A minibinder against the archaeal UPF0147 protein EF806_02545

The starting design was a 77-residue minibinder that laid its second, third and fourth helices against a largely helical face of the UPF0147 protein EF806_02545, from Euryarchaeota. All structures and binding effects described here were computed, and none was measured.

Target: MMSTKEETIRECVDIIEKIIADASVPKNIRRVVGEVRSNILDESKDIPMRATMAISLLEEISSDSNMPLPTRTKIWEVISLLETISVD

Starting design: MTEKERRIFKELFKGFRSLKYLLMLLEKGRFKEAFEAVEANMGISEPRAKGGNPYFIKMYSNLKKAYKIVKKLAEAQ

Folding the sequences together gives this model.
């Protein structure tokens, strides 16, 4: 049985993987989201640190260019979820 | 957008990093895009708020307060 924080991480990764797999998403966005995935899964750092770093990366690309609304919405969802595990 | 409206949005969104983009759209006068972002974030937050998550309860509540103001701004543009 996974903890609530681990369940949240899994949900974030699931959403992120949909972005990475979507060929209609620009390559530069998919590359940054891949970096976010690696960061979220990096067990050498505690969960609040992973969440804070991941949010910062996602905020940077959400200010970028002509991202379609469905992709932008997925990014907002991940940021919101990560925020729930970045604080106590 | 009035100075009072700007202060309201800053207060409503300051606790939510996912809403920084929405605040930026409002500050730049991109009101139709801001309204779409309000609707999207209400869709993200509402089911989780109804499920009892305190973070999403507050997020959804604040988005509801912003909704009418942003809709009016978007329609005037």
């Amino acid at each position: 049985m996974m903890s609530t924080k681990e369940e949240t991480i899994r949900e974030c990764v699931d959403i992120i993987e949909k972005i990475i797999a979507d060929a209609s998403v620009p390559k530069n966005i998919r590359r940054v989201v891949g970096e976010v995935r690696s960061n979220i899964l990096d067990e050498s750092k505690d969960i609040p640190m992973r969440a804070t770093m991941a949010i910062s990366l996602l905020e940077e690309i959400s200010s970028d260019s002509n991202m379609p609304l469905p992709t932008r919405t997925k990014i907002w969802e991940v940021i919101s979820l990560l925020e729930t595990i970045s604080v106590d | 957008m009035t100075e009072k409206e700007r202060r309201i949005f800053k207060e409503l969104f300051k606790g939510f990093r996912s809403l920084k983009y929405l605040l930026m759209l409002l500050e730049k006068g991109r009101f139709k895009e801001a309204f779409e972002a309000v609707e999207a974030n209400m869709g993200i937050s509402e089911p989780r708020a109804k499920g009892g998550n305190p973070y999403f309860i507050k997020m959804y509540s604040n988005l509801k307060k912003a909704y009418k103001i942003v809709k009016k701004l978007a329609e005037a543009q």

From the binder's second helix, Arg17 and Lys20 formed salt bridges with target Glu59, while Ser18 hydrogen-bonded to target Ser80. Binder Tyr21, Ala37, Ala40, Asn41 and Ile44 gathered around target Trp76, and Arg48 paired with target Glu11 and Glu77. From the fourth helix, Tyr55 and Phe56 covered the target's surface between Ser80 and Thr84. This was the first working design, and each variant was built from and compared with the working design of the time.

The first variant, F16K, was computed to bind much more weakly. Binder Phe16 sat in a loop and only grazed target Glu83. Lysine might have paired with that acid, yet no reliable complex emerged. So slight a contact did not explain the loss, and the phenylalanine may have mattered to the binder's own fold.

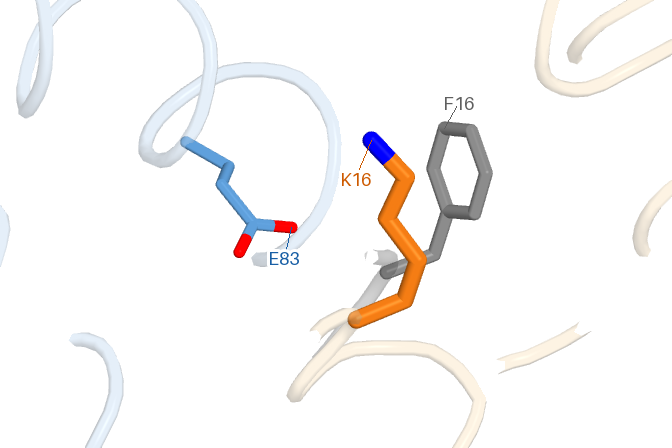
F16K beside target Glu83, overlaid on the earlier design's pose, with the old side chain gray, the new one orange and target residues blue. Only one of the repeated predictions is pictured each time, with dashes for its possible hydrogen bonds; only those that persist from model to model count as bonds in the text.

R17L with S18M yielded a binder predicted to grip the target less firmly. Leu17 kept the backbone hydrogen bond to target Glu83 but could not replace arginine's salt bridge to Glu59, and binder Lys20 lost its bridge too. Met18 lay against target Trp76, Ile79 and Ser80 without serine's hydrogen bond. Losing these polar links probably outweighed the added nonpolar surface.

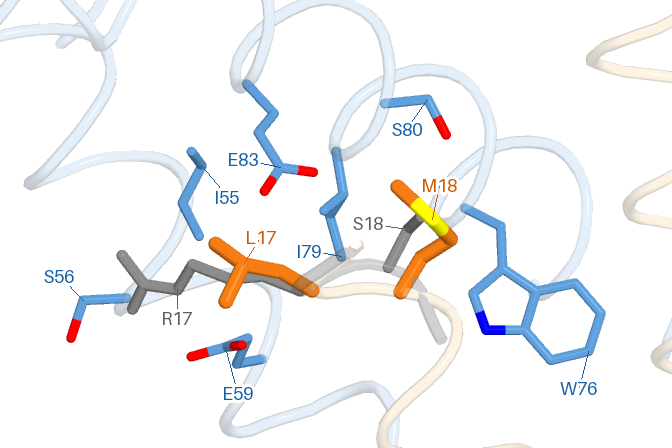
R17L and S18M with target Glu59, Trp76, Ser80 and Glu83.

Binding was modelled for I44E with R48H, which together hurt it. In the third helix, Glu44 gave up isoleucine's contact with target Trp76 and brought a negative charge close to Glu77. His48 hydrogen-bonded to Glu77, but arginine's salt bridges and its contact with target Leu81 were gone. Either change could have been responsible.

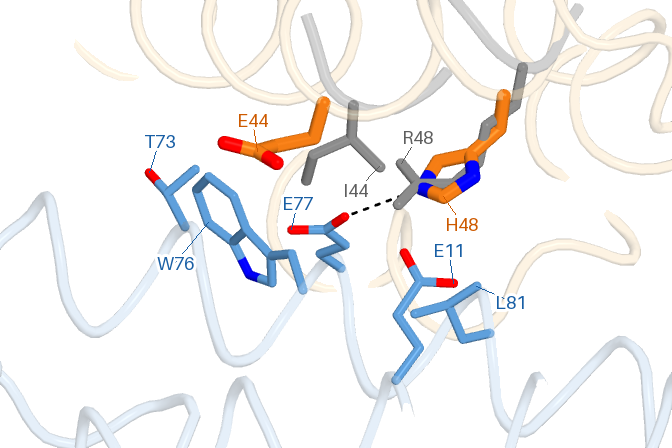
I44E and R48H with target Glu11, Trp76, Glu77 and Leu81.

By the model's reckoning, the variant carrying A37V and I44K was a far weaker binder. Both original residues had rested against target Trp76, and the variant could not be placed with any certainty. Valine may have crowded the ring, or lysine's charge may have suited it poorly despite the nearby target Glu77.

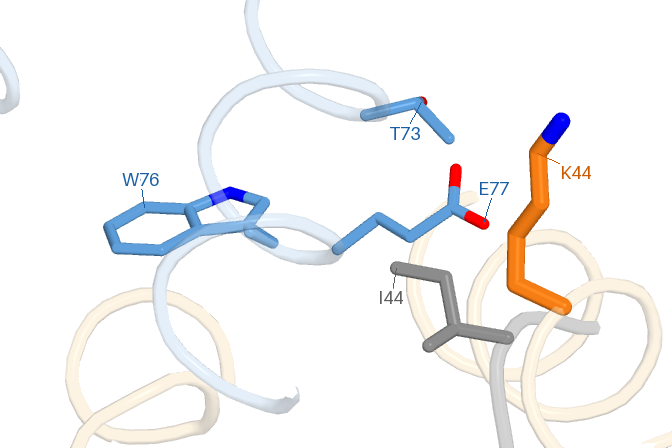
I44K with target Thr73, Trp76 and Glu77.

The E36A change seemed, in the prediction, to hurt badly. Binder Glu36, in the third helix, had only brushed target Leu69, yet alanine left the binding mode unresolved. The contacts offered no explanation.

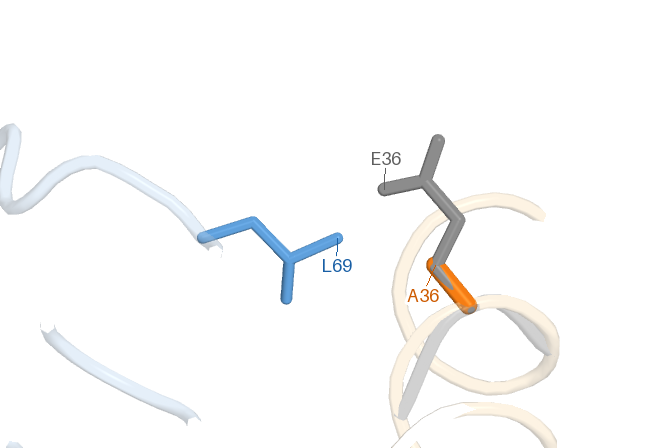
E36A near target Leu69, overlaid on the earlier design's pose.

On the next prediction, R17M with E36G would make binding much weaker. No dependable complex was found. Methionine removed the charge that had paired with target Glu59, and glycine tends to loosen a helix. Since replacing binder Glu36 had already been costly alone, the loss could not be pinned on position 17.

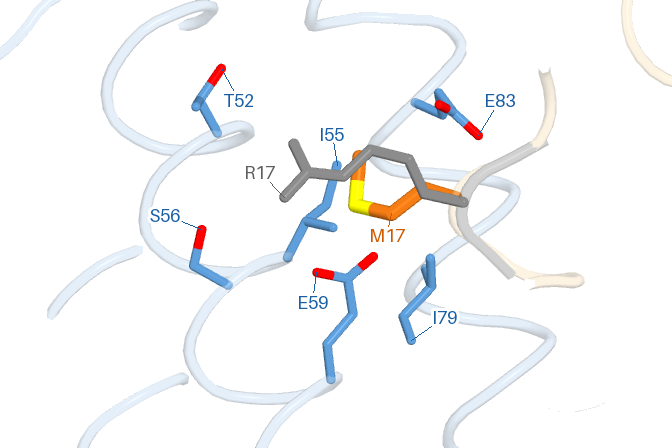
R17M near target Ile55, Glu59 and Glu83, overlaid on the earlier design's pose.

For N41R, the computation gave far weaker binding. Binder Asn41 had lain against target Trp76, and with arginine the model settled on no clear arrangement. Arginine can stack on tryptophan, but here its length and charge may have been hard to accommodate.

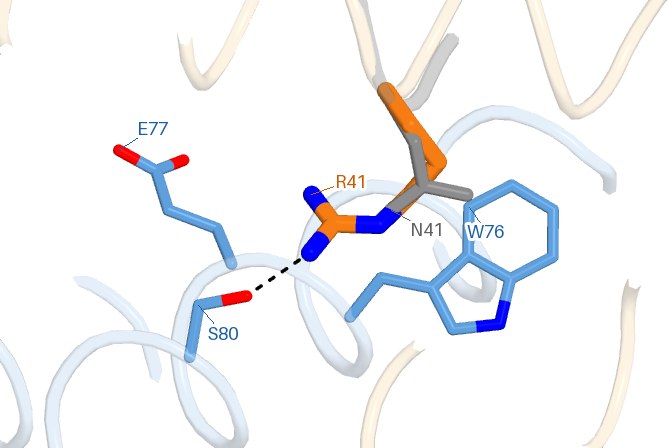
N41R with target Trp76, Glu77 and Ser80.

N41I yielded a binder expected to hold the target about as firmly as the working design did. Isoleucine took over the contact with target Trp76, while binder Ala40 lost its own. Asparagine's amide thus appeared dispensable, but a nonpolar replacement brought no gain and was not kept.

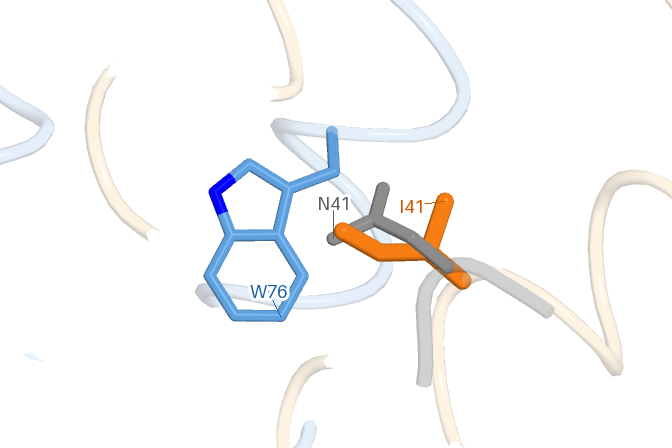
N41I against target Trp76.

Binding was computed for F16R, which harmed it severely. As with lysine, a positive charge in the binder's loop near target Glu83 gave no trustworthy complex. This again suggested a role for Phe16 beyond its faint contact with the target.

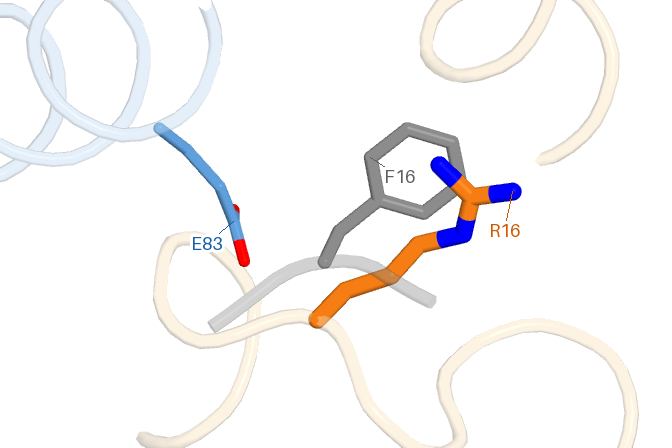
F16R beside target Glu83, overlaid on the earlier design's pose.

According to the model, the variant with N41H and I44F was a far stronger binder. His41 stayed against target Trp76, and Phe44 met Trp76 and Glu77 while giving up isoleucine's contact with Thr73. Binder Tyr21 drew away from target Ser63. The flat rings plausibly fitted the broad tryptophan better than their predecessors had, although neither change was tried alone. Both entered the working design.

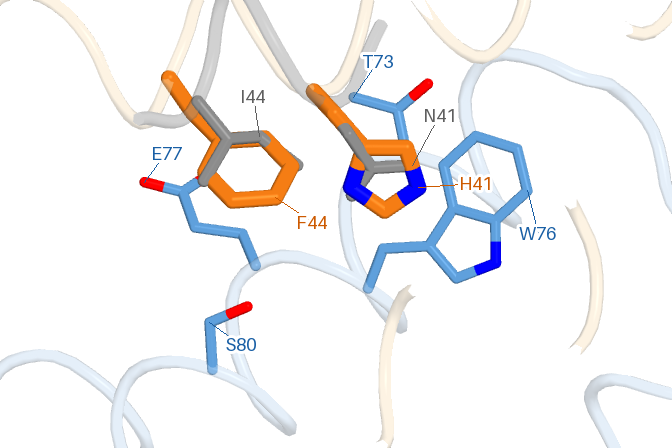
N41H and I44F with target Thr73, Trp76, Glu77 and Ser80.

The F44L and Y55N changes together appeared to do great harm to predicted binding. Leucine removed the ring beside target Trp76 and Glu77, and asparagine removed the one that had spanned Ser80, Glu83 and Thr84. The resulting complex was too uncertain to apportion the damage.

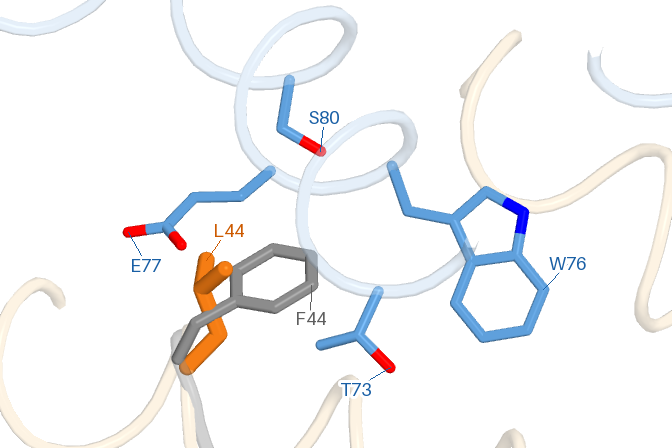
F44L near target Trp76 and Glu77, overlaid on the earlier design's pose.

As predicted, S18D with F44L would leave binding much weaker. Again no convincing complex formed. Aspartate put a charge where binder Ser18 had nestled against target Trp76 and Ile79, and burying it there would probably be costly. The share owed to losing the binder's Phe44 ring remained unknown.

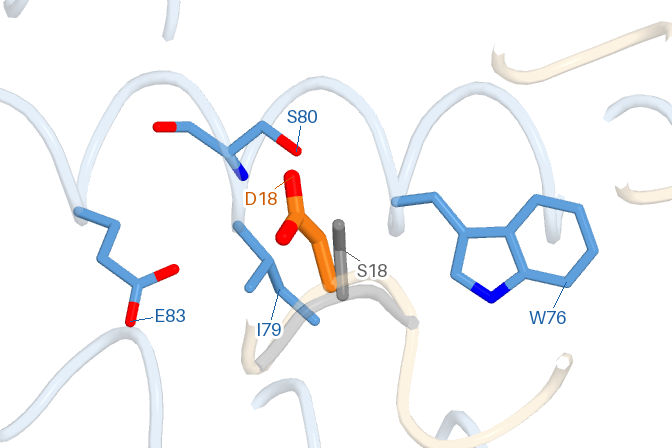
S18D near target Trp76, Ile79, Ser80 and Glu83, overlaid on the earlier design's pose.

The computed result for S18A was far weaker binding. Ala18 touched target Ile79 and Ser80 and made a backbone hydrogen bond to Glu83, but lost serine's hydrogen bond to Ser80 and its contact with Trp76. Binder Phe44 also slid from Trp76 toward Leu81, and Arg48 let go of Glu77. The small hydroxyl seemed to help hold the whole interface in register.

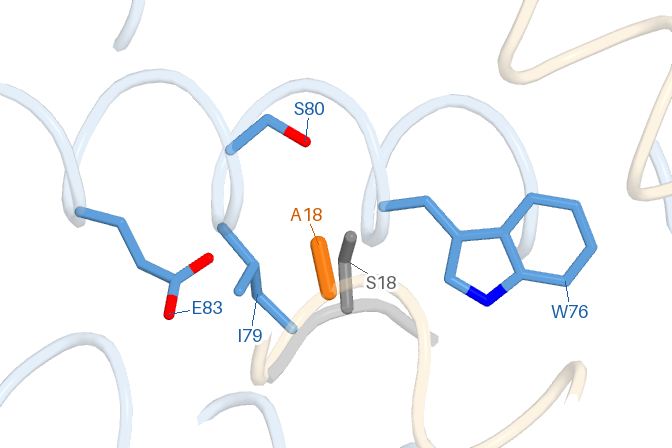
S18A with target Trp76, Ile79, Ser80 and Glu83.

Y55H gave a binder modelled as gripping less firmly than the working design. In the fourth helix, histidine still touched target Glu83 and Thr84, but lacked tyrosine's hydrogen bond to Glu83 and its contact with Ser80. Binder Ser18 and Phe44 both parted from target Trp76. The shorter ring apparently could not span the same surface.

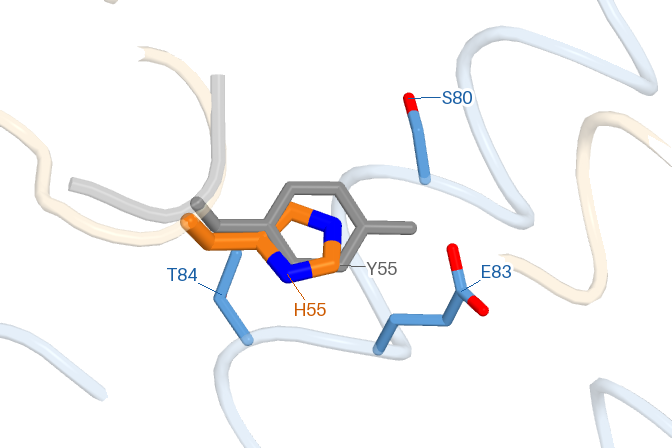
Y55H with target Ser80, Glu83 and Thr84.

Binding was predicted for E36R with F56M, which hurt it greatly. Arginine reversed the charge of a binder residue near target Leu69, and flexible methionine replaced the ring lying over Ser80, Leu81 and Thr84. No reliable placement resulted. Given the earlier sensitivity of position 36, this did not establish that position 56 needed phenylalanine.

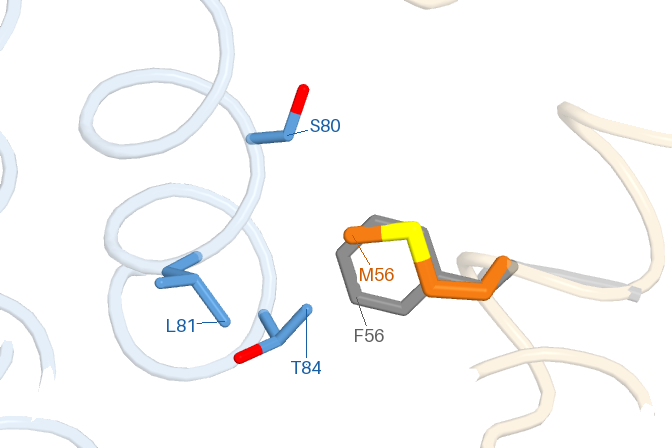
F56M near target Ser80, Leu81 and Thr84, overlaid on the earlier design's pose.

In the model's estimate, the Y55N variant was a much weaker binder. Its position on the target was uncertain. Asparagine, smaller still than histidine, presumably preserved even less of tyrosine's reach to target Ser80 and Glu83. This change alone could therefore account for the earlier result with F44L and Y55N.

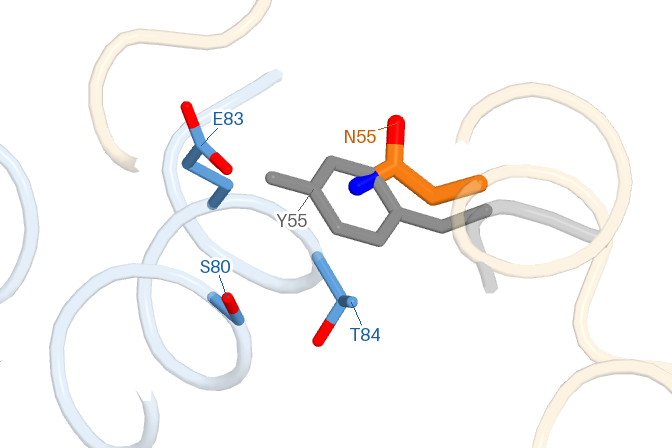
Y55N with target Ser80, Glu83 and Thr84.

The H41M and M59F changes together seemed to do essentially nothing to computed binding. Met41 leaned on target Trp76 as histidine had. In the binder's fourth helix, Phe59 only skimmed target Ser80, like the methionine before it, and Arg17 lost some contact with target Glu59. Position 41 again appeared to accept varied uncharged side chains. Neither change was kept.

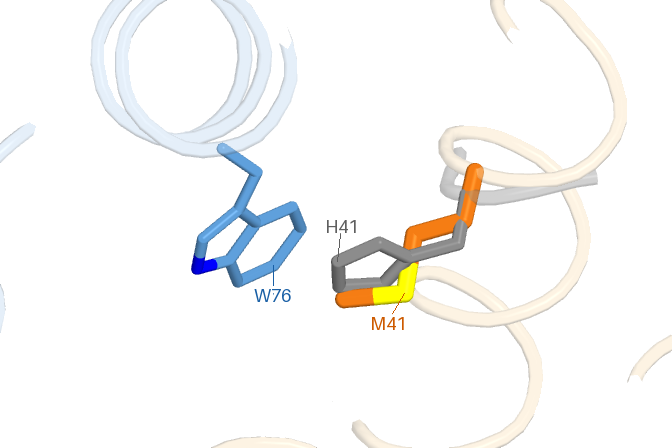
H41M against target Trp76.

On this prediction, R48Y would make binding stronger. Tyrosine exchanged arginine's salt bridges with target Glu11 and Glu77 for hydrogen bonds to both, and lay against those residues and Leu81. Binder Tyr21 regained target Ser63 and Phe44 reached Ser80, though Phe56 left Thr84. A rigid ring with a polar tip probably filled this site better than a flexible charged chain. The change joined the working design.

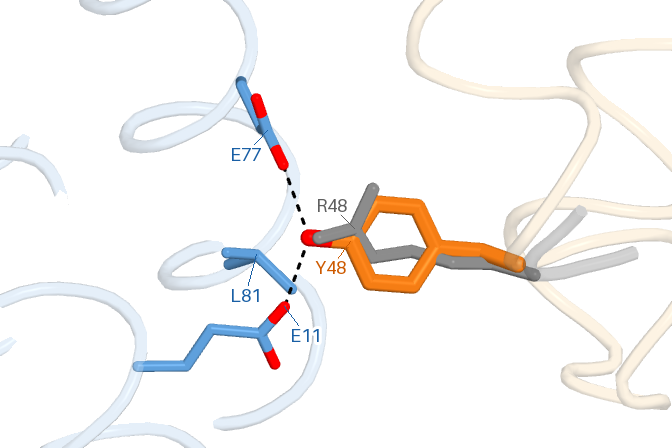
R48Y with target Glu11, Glu77 and Leu81.

For Y48K, the calculation gave weaker binding. Lysine formed a salt bridge with target Glu11 and touched Leu81 but missed Glu77. Binder Phe44 shifted from target Trp76 and Ser80 toward Leu81. Charge pairing apparently did not make up for tyrosine's broader fit, and Tyr48 stayed.

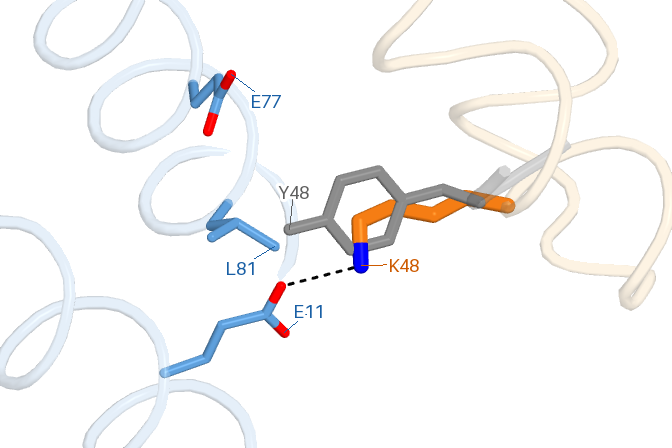
Y48K with target Glu11, Glu77 and Leu81.

The best design overall carried N41H, I44F and R48Y, all in the third helix. It was predicted to bind far better than the starting design, through an interface modelled with confidence.

Final design: MTEKERRIFKELFKGFRSLKYLLMLLEKGRFKEAFEAVEAHMGFSEPYAKGGNPYFIKMYSNLKKAYKIVKKLAEAQ

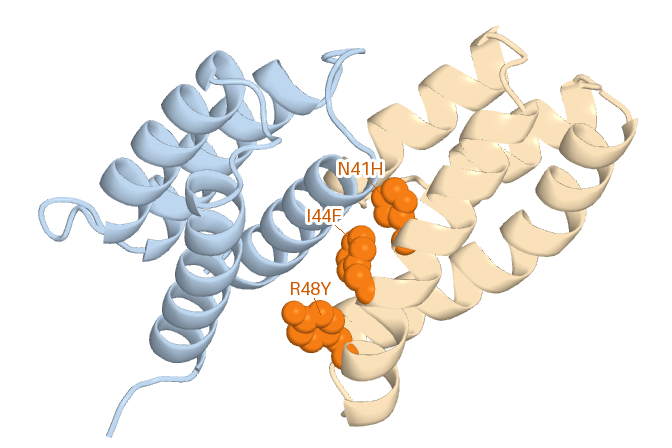
The final complex, with the target pale blue, the binder pale orange and the side chains that differ from the start as orange spheres.

The predictions favored a binder that surrounded target Trp76 with uncharged side chains. Phenylalanine at binder position 44 did well alongside histidine at 41, where other uncharged residues were tolerated but arginine was not. Every variant with a charge at 44 fared worse, though each carried a second change. Tyrosines were favored where the target offered both an acid and a surface to cover: at binder position 48, facing Glu11, Glu77 and Leu81, and at 55, facing Ser80, Glu83 and Thr84. At position 18, the predictions preferred a small hydroxyl able to hydrogen-bond to target Ser80.

Binder Arg17 and Lys20 against target Glu59, Tyr21 beside Trp76, and Phe56 over Ser80 and Leu81 completed the modelled interface, although none was tested alone. The predictions weighed against shortening binder Tyr55, against assuming that a nearby target acid called for a positive charge, and against treating binder Phe16 and Glu36 as free to change simply because they made so little contact.